Mutational analysis of a nanobody designed against a bacterial Rieske domain-containing protein

The target was a bacterial Rieske domain-containing protein with the sequence: MDHVKMAHVSEFQEERYKTITLLGRHIGIFRRDDGSFFAVEISCKHQGANLLAGYHGGTIVACPRHYWQYDLESGHCLNHESVPLRHYGVRREGDDILVTITPVD

The starting nanobody, numbered sequentially and not by an antibody scheme, was: ELQLVESGGGLVQAGGSLTVSCAASGFTFGDVYMGWSRQAPGKERELVAGIRKDGKLIYADTVKGRFTISRDNAKNTLYLQMNSLKPEDTAMYYCARINLDSGTRKYKFYWGQGTQVTVSG

Co-folded model of the target and the binder:
Amino acid sequence: MDHVKMAHVSEFQEERYKTITLLGRHIGIFRRDDGSFFAVEISCKHQGANLLAGYHGGTIVACPRHYWQYDLESGHCLNHESVPLRHYGVRREGDDILVTITPVD
Amino acid sequence: ELQLVESGGGLVQAGGSLTVSCAASGFTFGDVYMGWSRQAPGKERELVAGIRKDGKLIYADTVKGRFTISRDNAKNTLYLQMNSLKPEDTAMYYCARINLDSGTRKYKFYWGQGTQVTVSG
Repeated sequence: MDHVKMAHVSEFQEERYKTITLLGRHIGIFRRDDGSFFAVEISCKHQGANLLAGYHGGTIVACPRHYWQYDLESGHCLNHESVPLRHYGVRREGDDILVTITPVD
Repeated sequence: ELQLVESGGGLVQAGGSLTVSCAASGFTFGDVYMGWSRQAPGKERELVAGIRKDGKLIYADTVKGRFTISRDNAKNTLYLQMNSLKPEDTAMYYCARINLDSGTRKYKFYWGQGTQVTVSG
């Protein structure tokens, strides 16, 4: 699976997330409390709005347009019948954080 | 037959506490995603507390620190303890079961009838 460096661990000291665009897809990279990382789509499955608009941390986000609510870590939509947000693989090489170029789930 | 029956709702003063319960039948707790959702008039239904399949608890930011979800697997009952209630917590509260439908690859929701919580003051 092809990986691309998209972040450095030092970027997650204050903010526990970073947003990236990869092949036209908007992705959030998140640091967990144990120091591990996950990467997930951040475009709402309803109409593509930015799920992190106004985000201040937390596991559950709500889309600002029609309040479609997601558990970011699991990808589950919590209040509408939807396909989940898709995950990208994350790998560390030293302090570099690499993300797969396509979803892994 | 799957059933979810909520109870314990009522009228409570702002700052007060209330516990709502959900009696489940037709399936066994333990390996399902369960939660409490609420819906106020004119608003979208929102999940406020959940127990993931792996047992991890999740809370919406609007209730974190005030609400506690728990379950009793022997009684097949889900609970939501609500403290420091505010008028904006007024809503119909629903017990929810969430499953992945393998046919459509969408998460499906099973709801009870709901129990009304009204916070005045």

All structures and outcomes were computed, each verdict resting on a predicted interface rather than an assay.

1. The CDR3 mutations R105G and F109L were together predicted to be advantageous. Arg105 had only grazed the target, as did Gly105, while Leu109 took over the packing of Phe109 against target Leu78, Asn79, His80 and Glu81. Binder Tyr33 and Ile98 now reached target Leu78, and binder Lys106 met target Glu81. The smaller side chains may have let their neighbours settle closer, although neither mutation could be credited alone. Both entered the parent sequence.

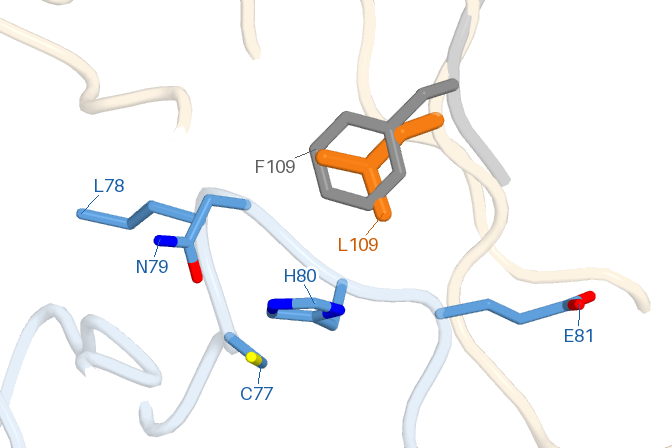
F109L beside target residues Cys77 to Glu81, with the old side chain in gray, the new one in orange and the target's residues in blue. Dashes in these pictures mark polar contacts in a single prediction; the description keeps to bonds found in a majority of the models.

2. With R52S in CDR2, the nanobody was expected to be a far weaker binder than the parent sequence. Arg52 had formed salt bridges with target Asp71 and Glu73 and rested against the latter. The serine variant could not be placed reliably on the target and was discarded. A short, neutral side chain was probably unable to engage this acidic patch.

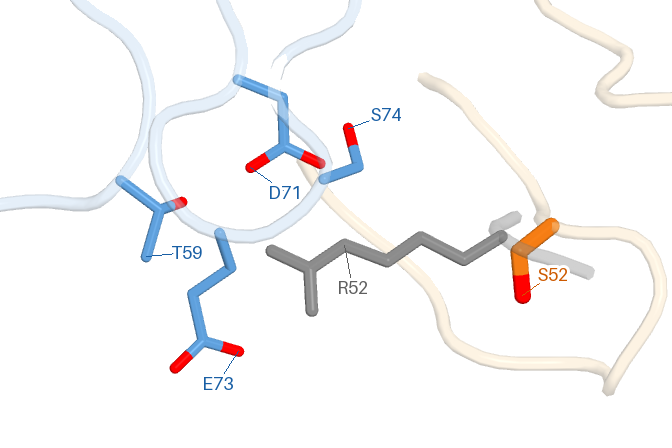
R52S with target Thr59, Asp71, Glu73 and Ser74.

3. I58H, also in CDR2, came out far behind in the prediction. Ile58 had packed against target Ile60 and Asp71, whereas histidine left no credible binding arrangement. A flat, polar ring may have been a poor replacement for a branched hydrocarbon beside the target's isoleucine, and Ile58 was retained.

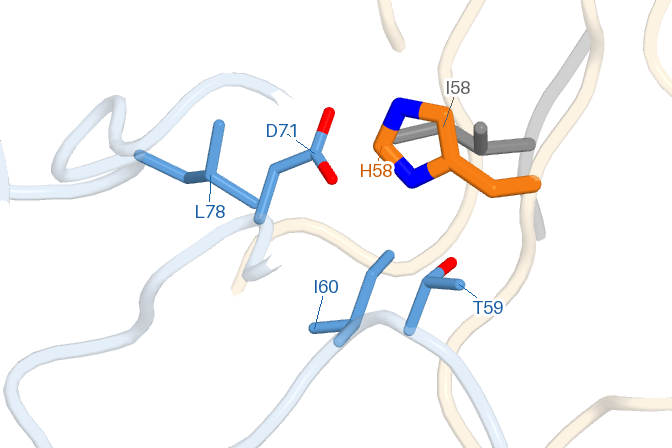
I58H near target Thr59, Ile60, Asp71 and Leu78.

4. The CDR1 mutation Y33H was predicted to be tolerated, with no clear gain, and was not adopted. Tyr33 had hydrogen-bonded to target Asp71 and lain against His76 and Leu78. His33 engaged only target His76, through packing and a hydrogen bond. Either the new bond offset the losses, or the bond to Asp71 had contributed little.

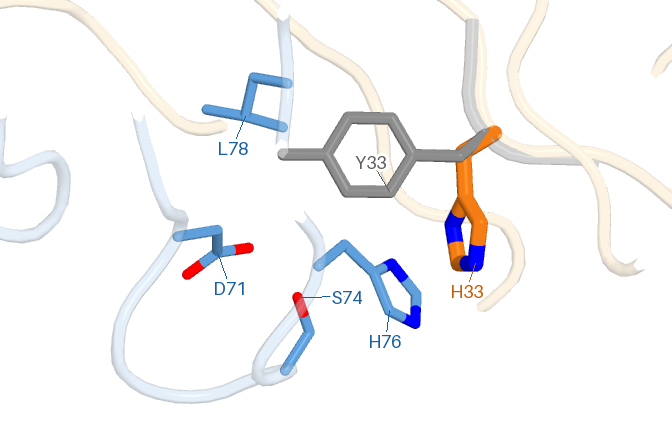
Y33H alongside target Asp71, Ser74, His76 and Leu78.

5. R52K was predicted to be damaging. Lysine preserved the salt bridges to target Asp71 and Glu73 but no longer packed against Glu73. Hydrogen bonds from binder Tyr33 to target Asp71 and from binder Glu44 to target His80 also disappeared. Positive charge alone thus seemed insufficient, perhaps because the broad guanidinium group of arginine fitted the patch better. Arg52 stayed.

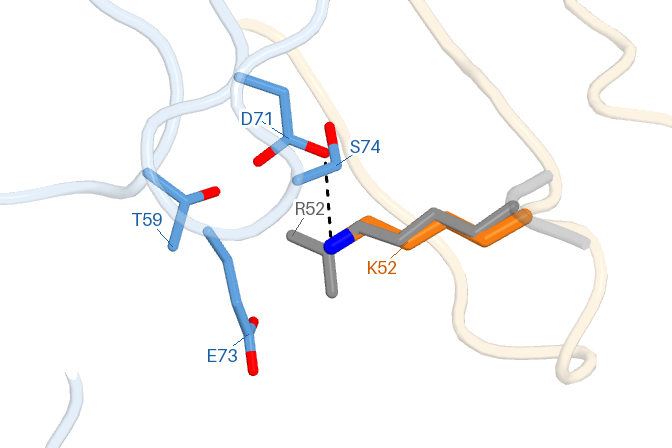
R52K and target residues Thr59, Asp71, Glu73 and Ser74.

6. Combining R52G with the CDR3 mutation Y107R put the design far behind in the prediction, and neither was kept. Tyr107 had hydrogen-bonded to target His76, packed against His76 and Pro84, and paired its backbone with that of Ser82. No dependable complex emerged for the variant. Given round 2, losing the Arg52 salt bridges could have been enough, so the effect of Arg107 remained unknown.

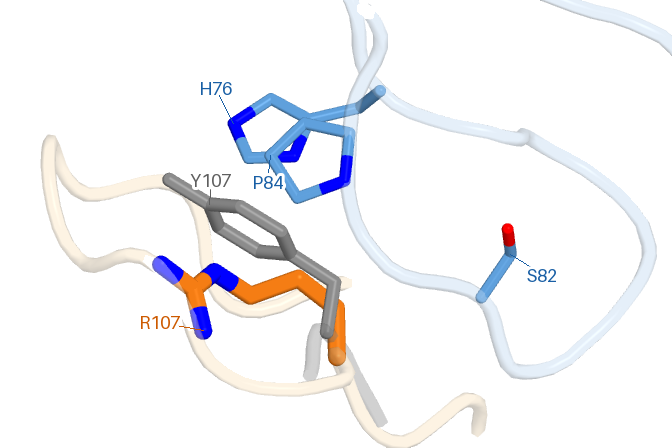
Y107R next to target His76, Ser82 and Pro84.

7. The variant carrying I58M and L109H was expected to be a weaker binder and was set aside. Met58 retained the contacts of isoleucine and added target Thr59. His109 hydrogen-bonded to the backbone of target Cys77 and His80 but gave up packing on Leu78 and Glu81. Among other shifts, binder Arg52 stopped packing against target Glu73. Disturbance of CDR2 may have outweighed the new bonds, but the two mutations could not be separated.

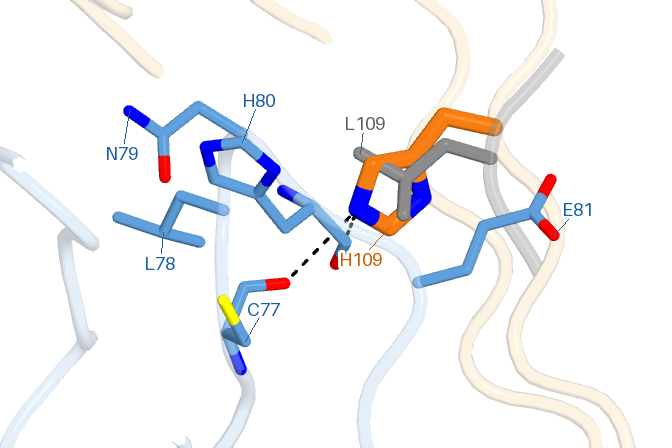
L109H with the target segment from Cys77 to Glu81.

8. I98F and L109Q, both in CDR3, came out about level with the parent sequence in the prediction. Phe98 lay against target Leu78, as isoleucine had. Gln109 exchanged most of the leucine's packing for hydrogen bonds to the backbone of target Cys77 and His80, while still touching Glu81 and bonding to it through its own backbone. This loop appeared to accept polar partners as well as hydrophobic ones. Neither mutation was carried forward.

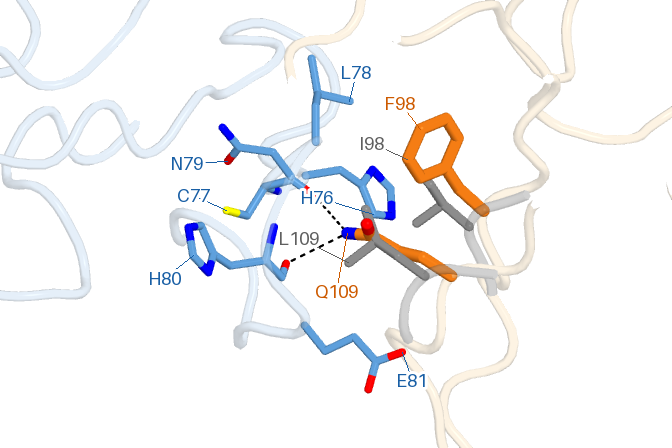
L109Q and I98F beside target residues His76 to Glu81.

9. Y33F was expected to give a stronger binder and joined the parent sequence. Removing the hydroxyl eliminated the hydrogen bond to target Asp71, and the ring remained against Leu78 while leaving His76. Binder Glu44 also lost its bond to target His80. These losses did not explain the gain, although they agreed with round 4 in suggesting that the bond to Asp71 was dispensable.

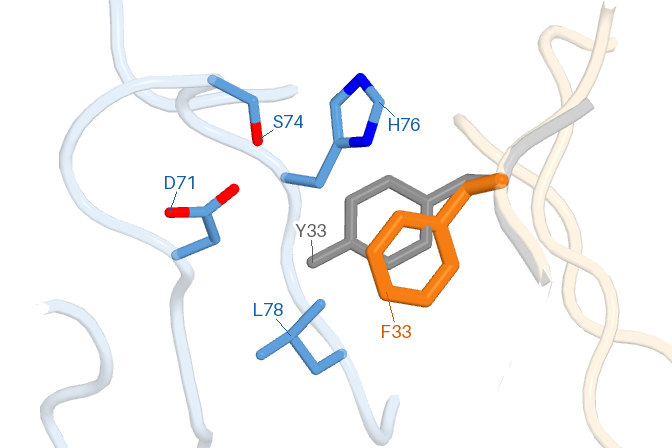
Y33F with target Asp71, Ser74, His76 and Leu78.

10. In CDR3, S102V was predicted to be neutral. Neither serine nor valine made a persistent contact with the target, so the added hydrophobic surface presumably had nothing to pack against. The parent sequence kept Ser102.

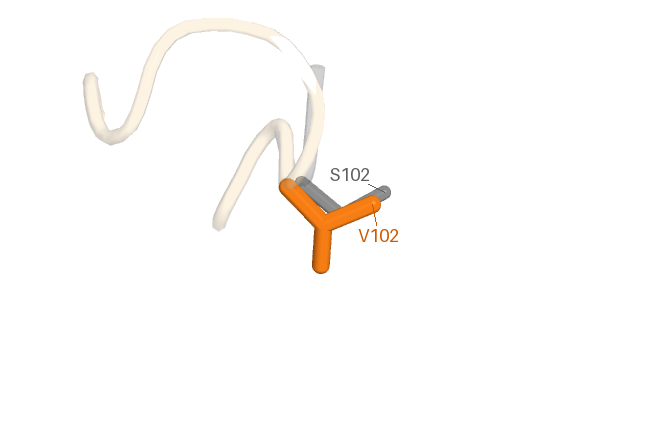
S102V, with no target residue close enough to be drawn.

11. I58W together with Y107N was predicted to be severely damaging. Ile58 had touched target Thr59, Ile60 and Asp71, but tryptophan met only Ile60. Binder Arg52 gained a hydrogen bond to target Thr59 and lost its salt bridge and packing with Glu73. Asn107 left target Pro84 while adding bonds to the backbone of Cys77, His80 and Ser82. The bulky indole may have displaced Arg52, though the asparagine could also have contributed. Both mutations were dropped.

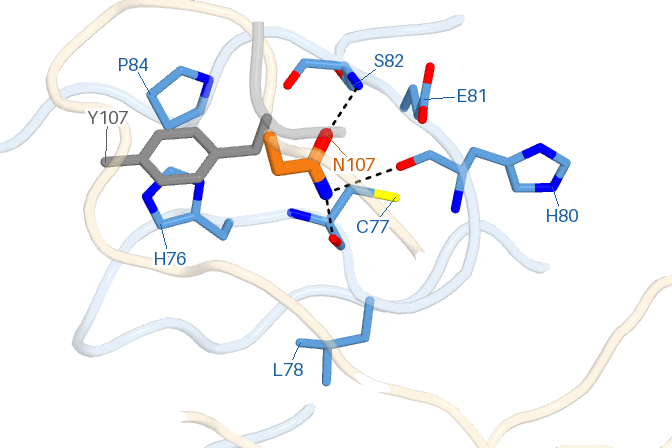
Y107N among target residues including His76, Cys77, His80, Ser82 and Pro84.

12. The CDR3 mutation L100F left the prediction essentially unchanged and was not retained. Like the leucine before it, Phe100 formed no lasting contact with the target, which probably explained why the larger ring made little difference.

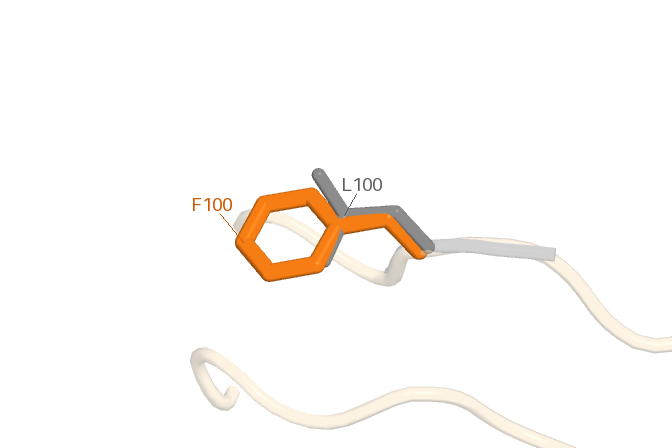
L100F, with no target residue within drawing distance.

13. With F33L and I58Q, the design was expected to be a much weaker binder. Phe33 had rested on target Leu78, and Ile58 on target Thr59, Ile60 and Asp71, but the variant's position on the target was uncertain. A polar residue at position 58 was a plausible cause, as in round 3, although loss of the aromatic ring could not be excluded. The parent sequence was unchanged.

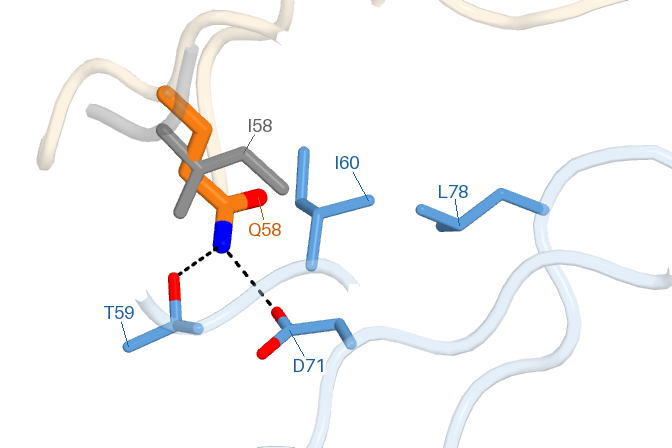
I58Q beside target Thr59, Ile60, Asp71 and Leu78.

14. Y107T and L109H came out ahead in the prediction, and both passed into the parent sequence. Thr107 gave up target Pro84 but kept the packing on His76 and the backbone pairing with Ser82, adding hydrogen bonds to His76 and the Ser82 backbone. His109 bonded to the backbone of target Cys77 and packed along Leu78 to His80, where leucine had covered Asn79 to Glu81. Binder Phe33 now met target His76, and binder Glu44 recovered its bond to target His80. Both new side chains seemed suited to the loop's available backbone groups, which cast suspicion on Met58 in round 7.

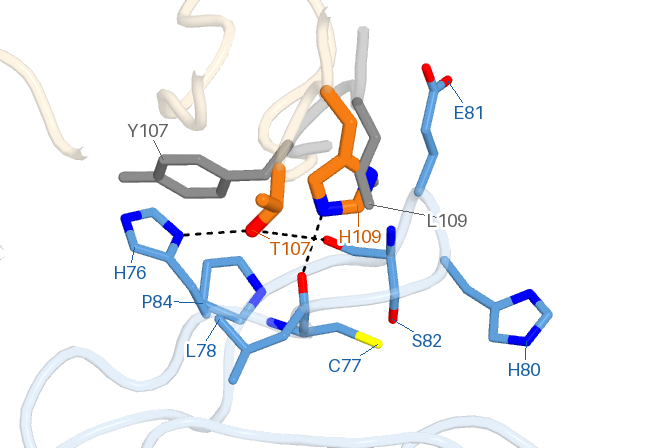
Y107T and L109H with target His76, Cys77, Leu78, His80, Glu81, Ser82 and Pro84.

15. The pair F33K and I58K was predicted to be highly damaging and was rejected. Binder Phe33 had packed against target His76, and binder Ile58 against target Ile60 and Asp71. With the lysines, no trustworthy complex was obtained. Despite the acidic residues nearby, flexible charged chains apparently could not replace nonpolar packing at one or both sites.

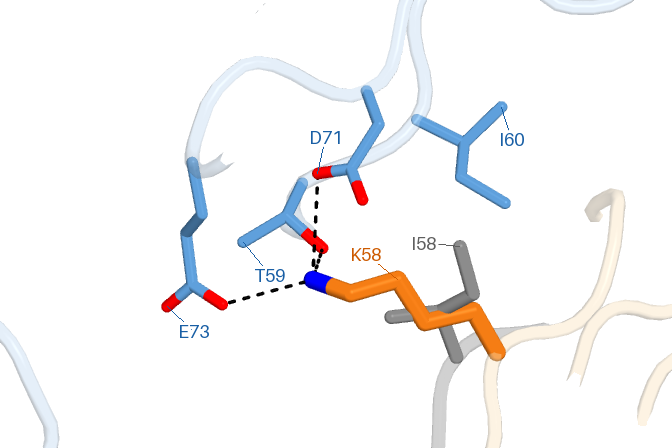
I58K near target Thr59, Ile60, Asp71 and Glu73.

16. R52Y combined with T107W fell behind the parent sequence in the prediction. Tyr52 replaced the salt bridges to target Asp71 and Glu73 with hydrogen bonds to Asp71 and Ser74. Trp107 lay against target His76 and Pro84 but lacked the threonine's hydrogen bonds, including the backbone pairing with Ser82. The new aromatic contacts probably failed to repay the lost polar ones, and neither mutation was kept.

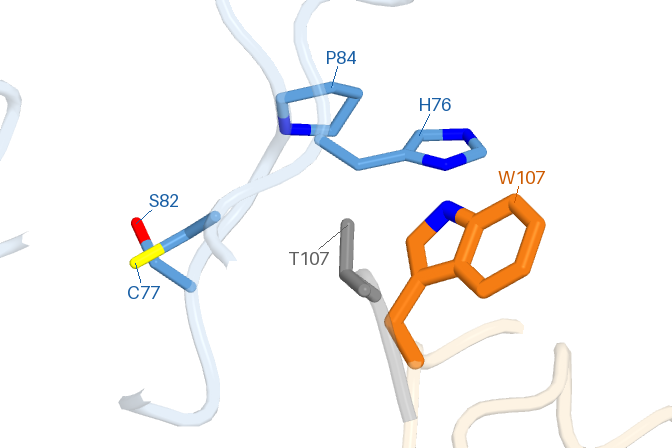
T107W alongside target His76, Cys77, Ser82 and Pro84.

17. The reversion T107Y was expected to yield a weaker binder, so threonine remained. Tyrosine regained target Pro84 and preserved the His76 contacts and backbone pairing, but lost the side-chain bond to the Ser82 backbone. Binder Phe33 and Ile98 also ceased to pack against target His76. This round isolated a benefit of Thr107 in the presence of His109, perhaps because it bonded to the loop while leaving room around His76.

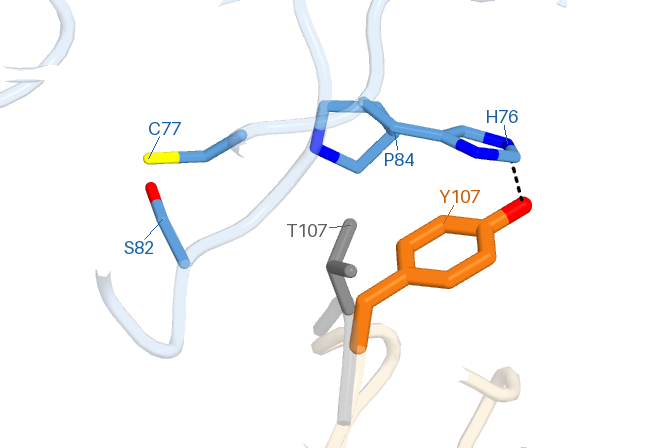
T107Y with target His76, Cys77, Ser82 and Pro84.

18. F33N and H109Y together came out far behind in the prediction and were not adopted. Asn33 only brushed target His76, and binder Ile98 and Thr107 lost their contacts with that residue. Tyr109 bonded to the backbone of target Leu78 instead of Cys77 and no longer packed on His80. The cluster around His76 seemed to have come apart, although either mutation could have been responsible.

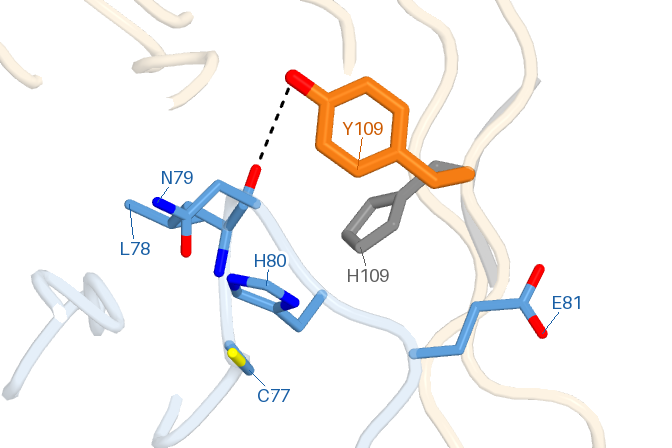
H109Y beside target residues Cys77 to Glu81.

The best design was that of round 14, which differed from the start by Y33F, R105G, Y107T and F109H. It was expected to be a far stronger binder than the starting nanobody, although its interface was predicted with only moderate confidence. Its sequence was: ELQLVESGGGLVQAGGSLTVSCAASGFTFGDVFMGWSRQAPGKERELVAGIRKDGKLIYADTVKGRFTISRDNAKNTLYLQMNSLKPEDTAMYYCARINLDSGTGKTKHYWGQGTQVTVSG

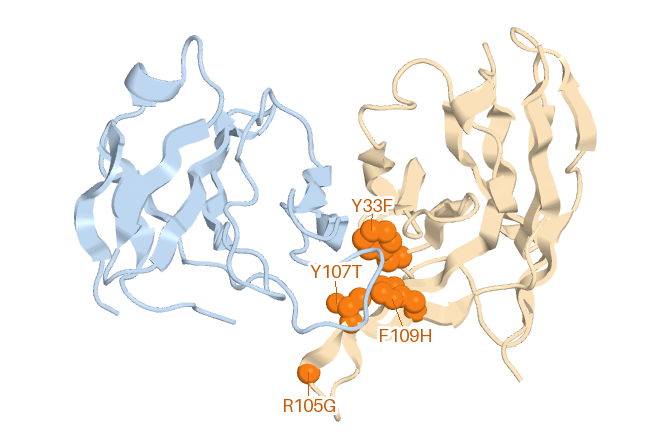
The whole final complex, with the target in pale blue, the binder in pale orange and side chains differing from the start as orange spheres.

In CDR2, the predictions favored arginine at position 52, bridging target Asp71 and Glu73, and isoleucine at position 58, against target Ile60. Every variant that altered either fell behind, although only Ser52, Lys52 and His58 were examined alone. Binder framework residues Glu44 to Leu47 contacted target Tyr67, Gln69 and Leu78 to His80, while binder Lys56 and Lys108 formed salt bridges with target Glu73 and Glu81, respectively. These positions were never varied, so their preferences remained unknown.

Along the target loop from His76 to Pro84, the predictions favored a nonpolar aromatic ring at binder position 33 and a small hydrogen-bonding threonine at 107. Position 109 accepted leucine or, in paired mutations, a histidine or glutamine able to reach the target backbone. Added hydrophobicity at binder positions 100 and 102 brought no predicted benefit. The changes to avoid were loss of Arg52, large aromatics in place of Thr107 and, on evidence drawn mostly from paired mutations, lysine or asparagine at 33, tyrosine at 109, and polar, charged or bulky side chains at 58.